Biochemist: A phenylalanine sits on a loop at this site on the target, an OmpA-like domain-containing protein from Gammaproteobacteria.

The target sequence is: MKPTVHQYALIALLLGGVAISGCSSTPSAEPVEEPVAQTEPEPVFVPVQKPTPEVTAVEAEPVLAVHKKTVYFEFDSAQLTEESRRELKQLITTAQKSDLENSRIVIQGHADAIGPEIYNDTLSRERAKSVESFLKANLDPEQWKVEGFGESQPIASNENPNGREQNRRVVVEYISSNKPLAMMQ

The starting minibinder, 90 residues long, is: NLKMLILIMIQNQLTLEKMLEKYGKDAEKDIKKIQKDYEKVAKKFEKVIEKNPDPESKELKKIAKEFMKVNKKTMKSMKKVADKQWAKNQ

How do they meet?

Structural biologist: Binder helix 3 lies across target F75, D76 and Y119 and reaches R164, while helix 1 meets P116, I118 and the target's N-terminal stretch. All structures here, and all verdicts on stronger, weaker or unchanged binding, are computed rather than measured.

Biochemist: The first step is M78S, in binder helix 3. What happens?

Structural biologist: It is expected to make little difference. Methionine and serine both only graze target I114 and G115, so although the binder shifts, little seems to depend on this side chain.

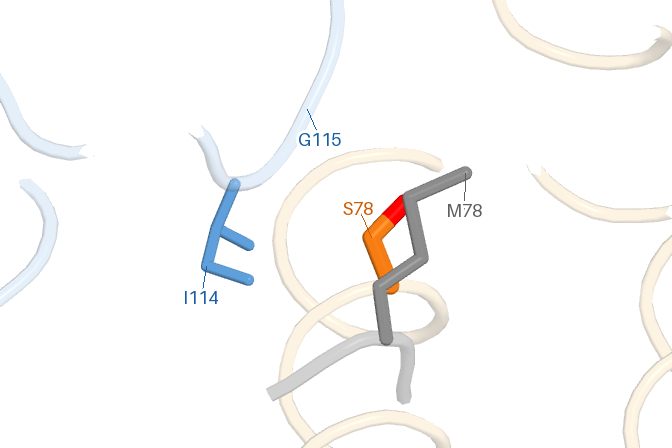
M78S beside target I114 and G115, with the old side chain gray, the new one orange and target residues blue. In every panel, a dashed line is a polar contact in that particular model; the text counts only contacts that most of the models share.

Biochemist: What about M75Y, one turn away?

Structural biologist: Predicted binding stays about level. Methionine rests against target F75, D76, I114, G115 and Y119. Tyrosine trades D76 and I114 for P116, and binder K22 loses its salt bridge to target E159. The larger ring brings no net gain.

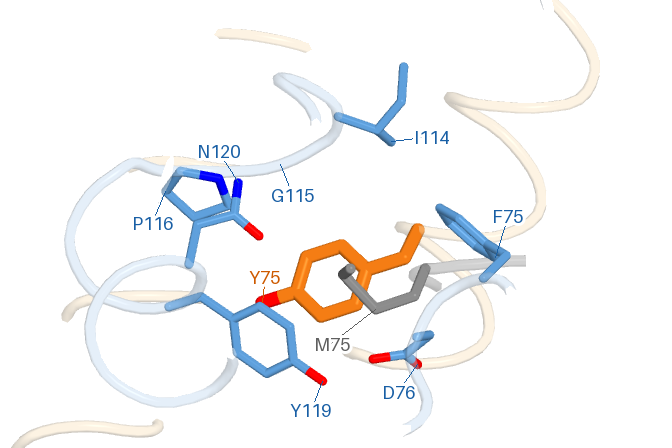
M75Y among target F75, D76, P116 and Y119.

Biochemist: And Q11Y, in helix 1?

Structural biologist: That should be neutral too. Tyrosine covers target P116 and I118 as glutamine does, while binder I8 slips off I118.

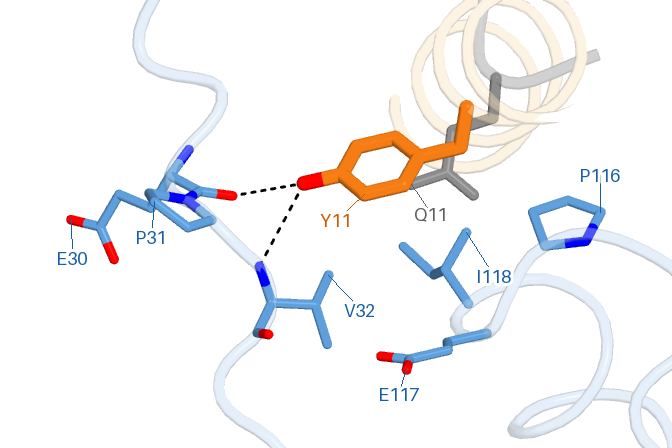
Q11Y with target P116, E117 and I118.

Biochemist: What does K3I do, near the start of that helix?

Structural biologist: It is expected neither to help nor to hurt. Lysine lies against target V18, whereas isoleucine only brushes V18 and A19, which suggests that this contact matters little.

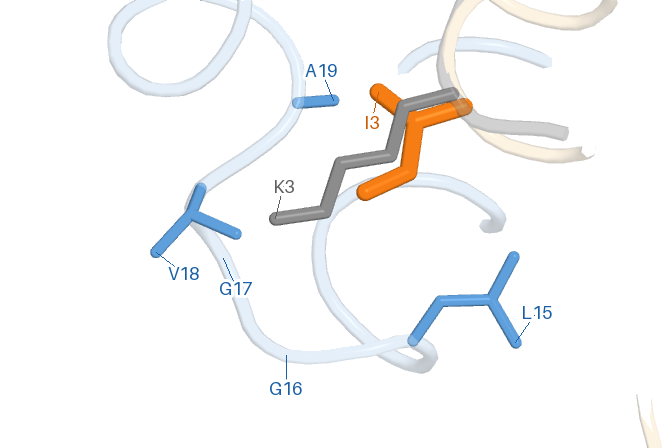
K3I near target V18 and A19.

Biochemist: How does D83Q fare, late in helix 3?

Structural biologist: This substitution is expected to hurt badly. Aspartate forms a salt bridge with target R164, and with glutamine the binder cannot be placed reliably. Losing the negative charge may be responsible, though the side chain also grows longer.

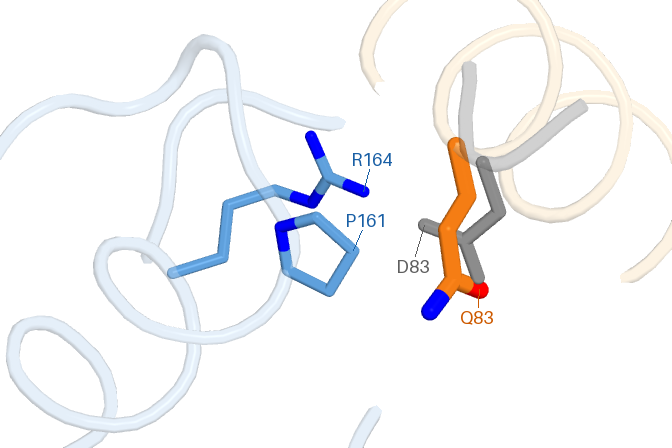
D83Q laid onto the earlier design's pose, near target P161 and R164.

Biochemist: Back to the middle of helix 3, with M75K?

Structural biologist: Lysine is expected to hurt. It keeps most of methionine's packing, losing target G115, and adds a salt bridge to D76 and a hydrogen bond to N120. Presumably those bonds do not repay the cost of taking a charge out of water between aromatic rings.

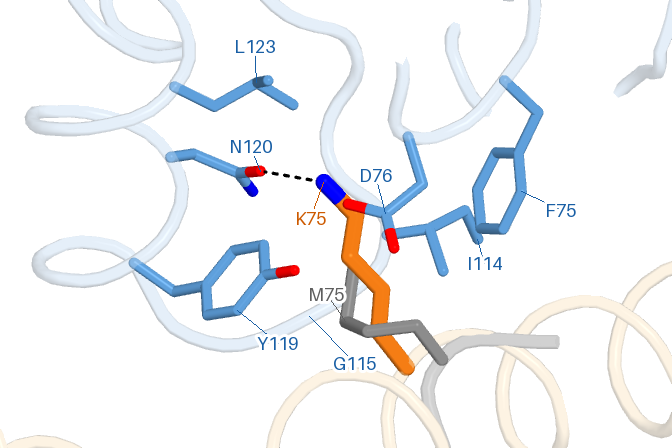
M75K among target F75, D76, Y119 and N120.

Biochemist: And M75V?

Structural biologist: Valine is expected to help, and this variant becomes the parent sequence, on which further substitutions are made. It keeps target F75, G115 and Y119 and releases D76 and I114 as the binder moves. A compact hydrophobic group may allow a better seating.

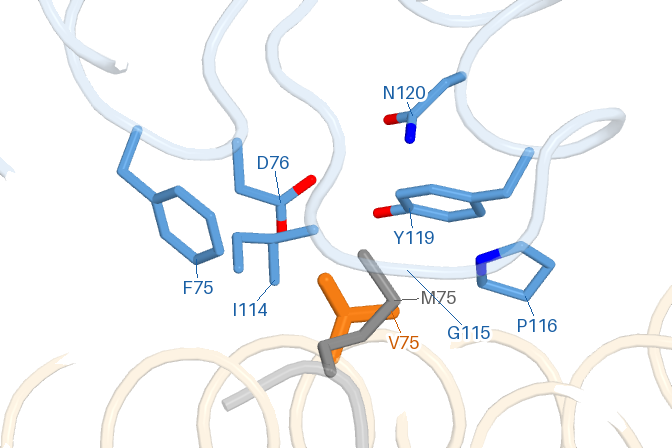
M75V among target F75, G115 and Y119.

Biochemist: What comes of E39A+E46D, both in helix 2?

Structural biologist: Together they are expected to hurt. Binder position 39 loses a faint contact with target K2, position 46 settles more closely against target Y8, and the pose changes. These contacts offer no clear explanation, and neither substitution can be blamed alone.

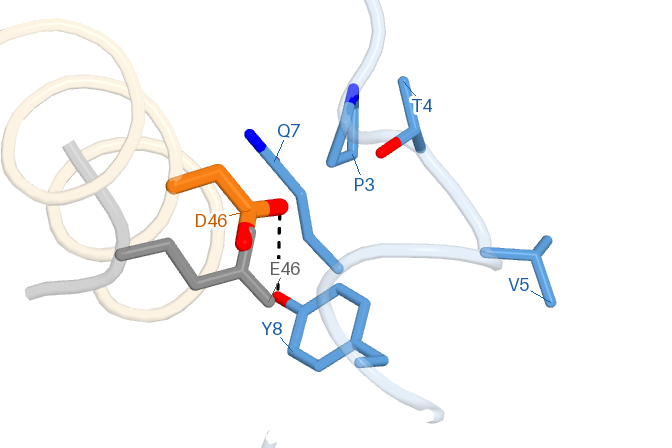
E46D near target V5, Q7 and Y8.

Biochemist: Take T15E+V75M, which alters helix 1 and restores the methionine.

Structural biologist: The pair is expected to help and gives the new parent sequence. Binder T15 only skims target G115 and P116, but E15 presses against G115 and hydrogen-bonds to its backbone, which glycine leaves accessible. In the shifted pose, M75 keeps valine's partners and adds target P116. Only T15E now separates this sequence from the start, so it accounts for the gain over that design. Whether methionine or valine is better alongside E15 remains untested.

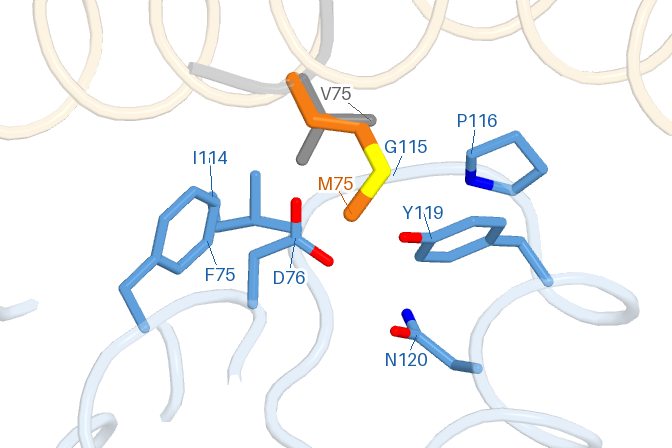
V75M with the old binder laid onto the new pose, among target F75, G115, P116 and Y119.

Biochemist: What about L60V, early in helix 3?

Structural biologist: No real change is expected, so the parent sequence stays. The binder moves, but neither side chain has a lasting contact with the target.

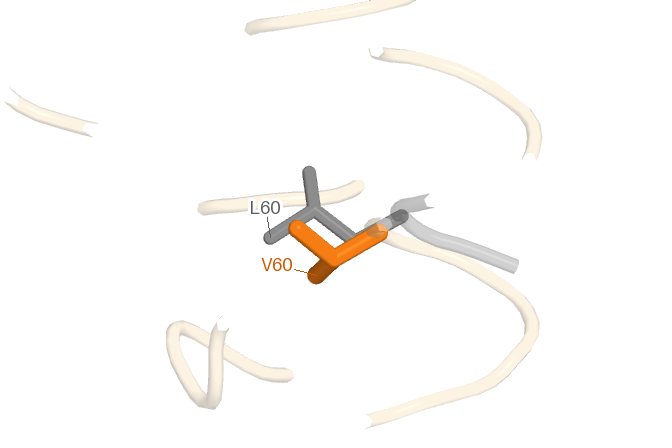
L60V, with no target residue close enough to draw.

Biochemist: And K72L, further along?

Structural biologist: That step is expected to hurt. Lysine pairs with the charge of target D76, while leucine can only lean against it. The lost salt bridge is the likely cause, though the pose also changes and binder I8 leaves target P116.

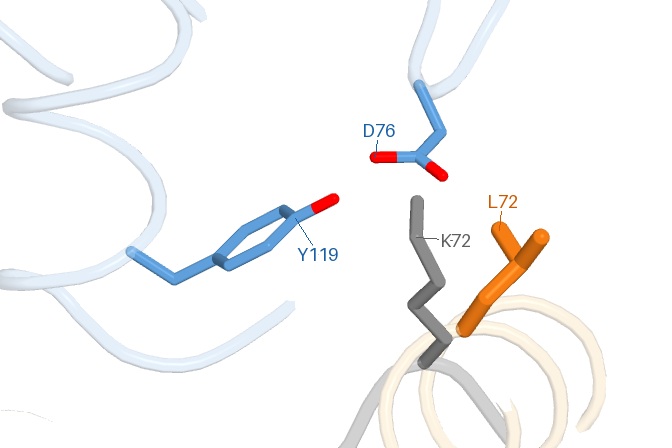
K72L beside target D76 and Y119.

Biochemist: How about P53Y+K79W, in a binder loop and helix 3?

Structural biologist: They are expected to hurt a great deal. Position 53 loses a slight touch on target V5. Tryptophan keeps lysine's contact with target F75 and adds I114, so the contacts do not explain the drop. Removing proline might alter the loop, or the bulky ring might force the shift in pose, but the two effects cannot be separated.

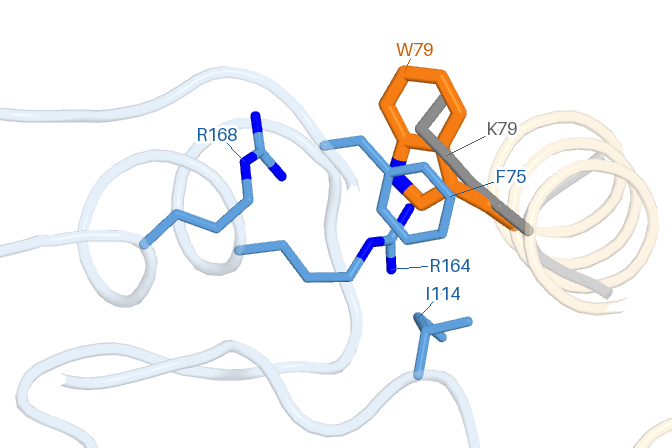
K79W with target F75, I114, R164 and R168.

Biochemist: What does E39S do by itself in helix 2?

Structural biologist: Binding is predicted to stay much the same. In this parent sequence, neither glutamate nor serine holds on to the target from that position.

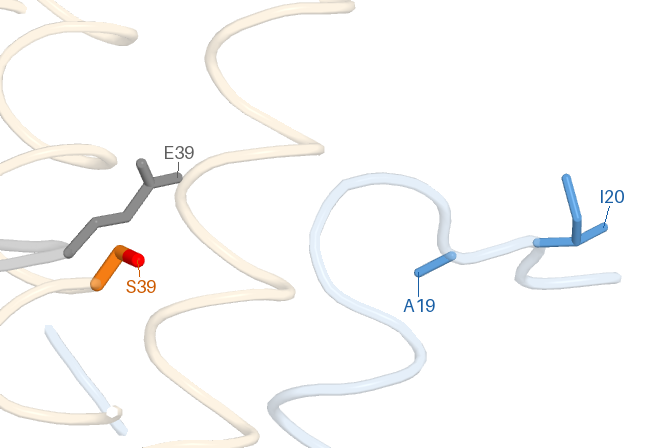
E39S near target A19 and I20.

Biochemist: And E21H+W86S, in helices 1 and 3?

Structural biologist: This combination is expected to hurt. Position 21 has no stable target partner before or after. Tryptophan covers target N160 and P161, whereas serine reaches only N160, and the binder shifts. Aromatic rings stack well on proline, so that loss is a plausible cause, although this step does not isolate it.

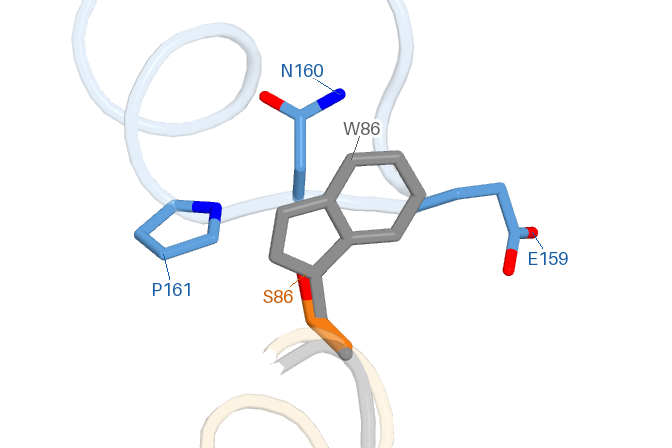
W86S with the old binder laid onto the new pose, beside target E159, N160 and P161.

Biochemist: What happens with D83E, in helix 3?

Structural biologist: It is expected to hurt severely. Aspartate's salt bridge to target R164 gives way to a complex with no dependable arrangement. Glutamate keeps the charge, so charge alone is not enough. Both it and glutamine are one carbon longer than aspartate, which suggests that reach and geometry matter here.

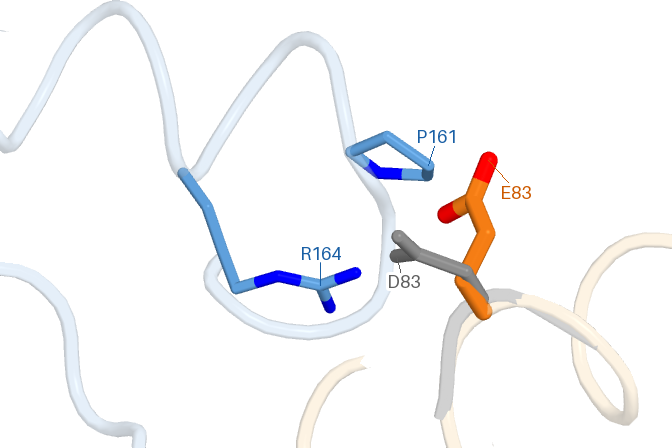
D83E laid onto the earlier design's pose, near target P161 and R164.

Biochemist: And V41G, in helix 2?

Structural biologist: Glycine is expected to help, and it joins the parent sequence. Neither residue makes a persistent target contact, so the contacts give no reason. Glycine usually loosens a helix, and the binder does shift, so the effect may be indirect.

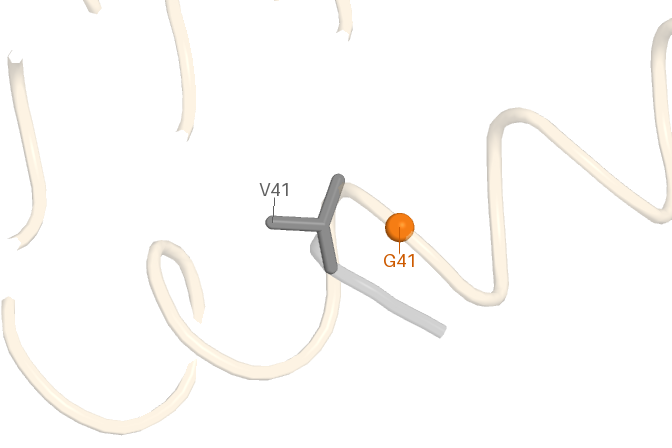
V41G, with no target residue close enough to draw.

Biochemist: Which design comes out best overall?

Structural biologist: The one carrying T15E+V41G relative to the start. Its predicted binding is far better than the starting design's, and its interface is modelled with confidence.

Its sequence is: NLKMLILIMIQNQLELEKMLEKYGKDAEKDIKKIQKDYEKGAKKFEKVIEKNPDPESKELKKIAKEFMKVNKKTMKSMKKVADKQWAKNQ

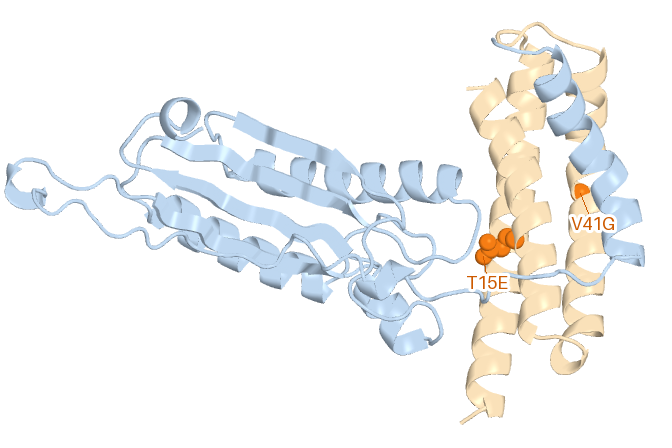
The whole final complex, with the target pale blue, the binder pale orange and the T15E+V41G positions as orange spheres.

Biochemist: So what does this target want from a binder?

Structural biologist: The predictions favor a hydrophobic center flanked by charge pairs. Binder M75 sits against target F75, G115, P116 and Y119, with binder M68 on Y119 and binder K79 on F75. From helix 1, I8, Q11 and N12 gather around target P116, and Q11 hydrogen-bonds to the backbone of target E117 and I118. Around this center, binder D83, K72 and K22 pair with target R164, D76 and E159 respectively, while binder W86 covers target N160 and P161.

On the binder, the clearest preferences are aspartate at 83, a positive side chain at 72 and a nonpolar one such as valine or methionine at 75. Glutamate at 15 and glycine at 41 are also favored, though neither is among the final model's steady contacts. Keeping W86, K79 and P53 looks prudent, on the weaker evidence of paired substitutions. The predictions argue against putting lysine at 75, removing the charge at 72, or lengthening the side chain at 83, even with its charge preserved.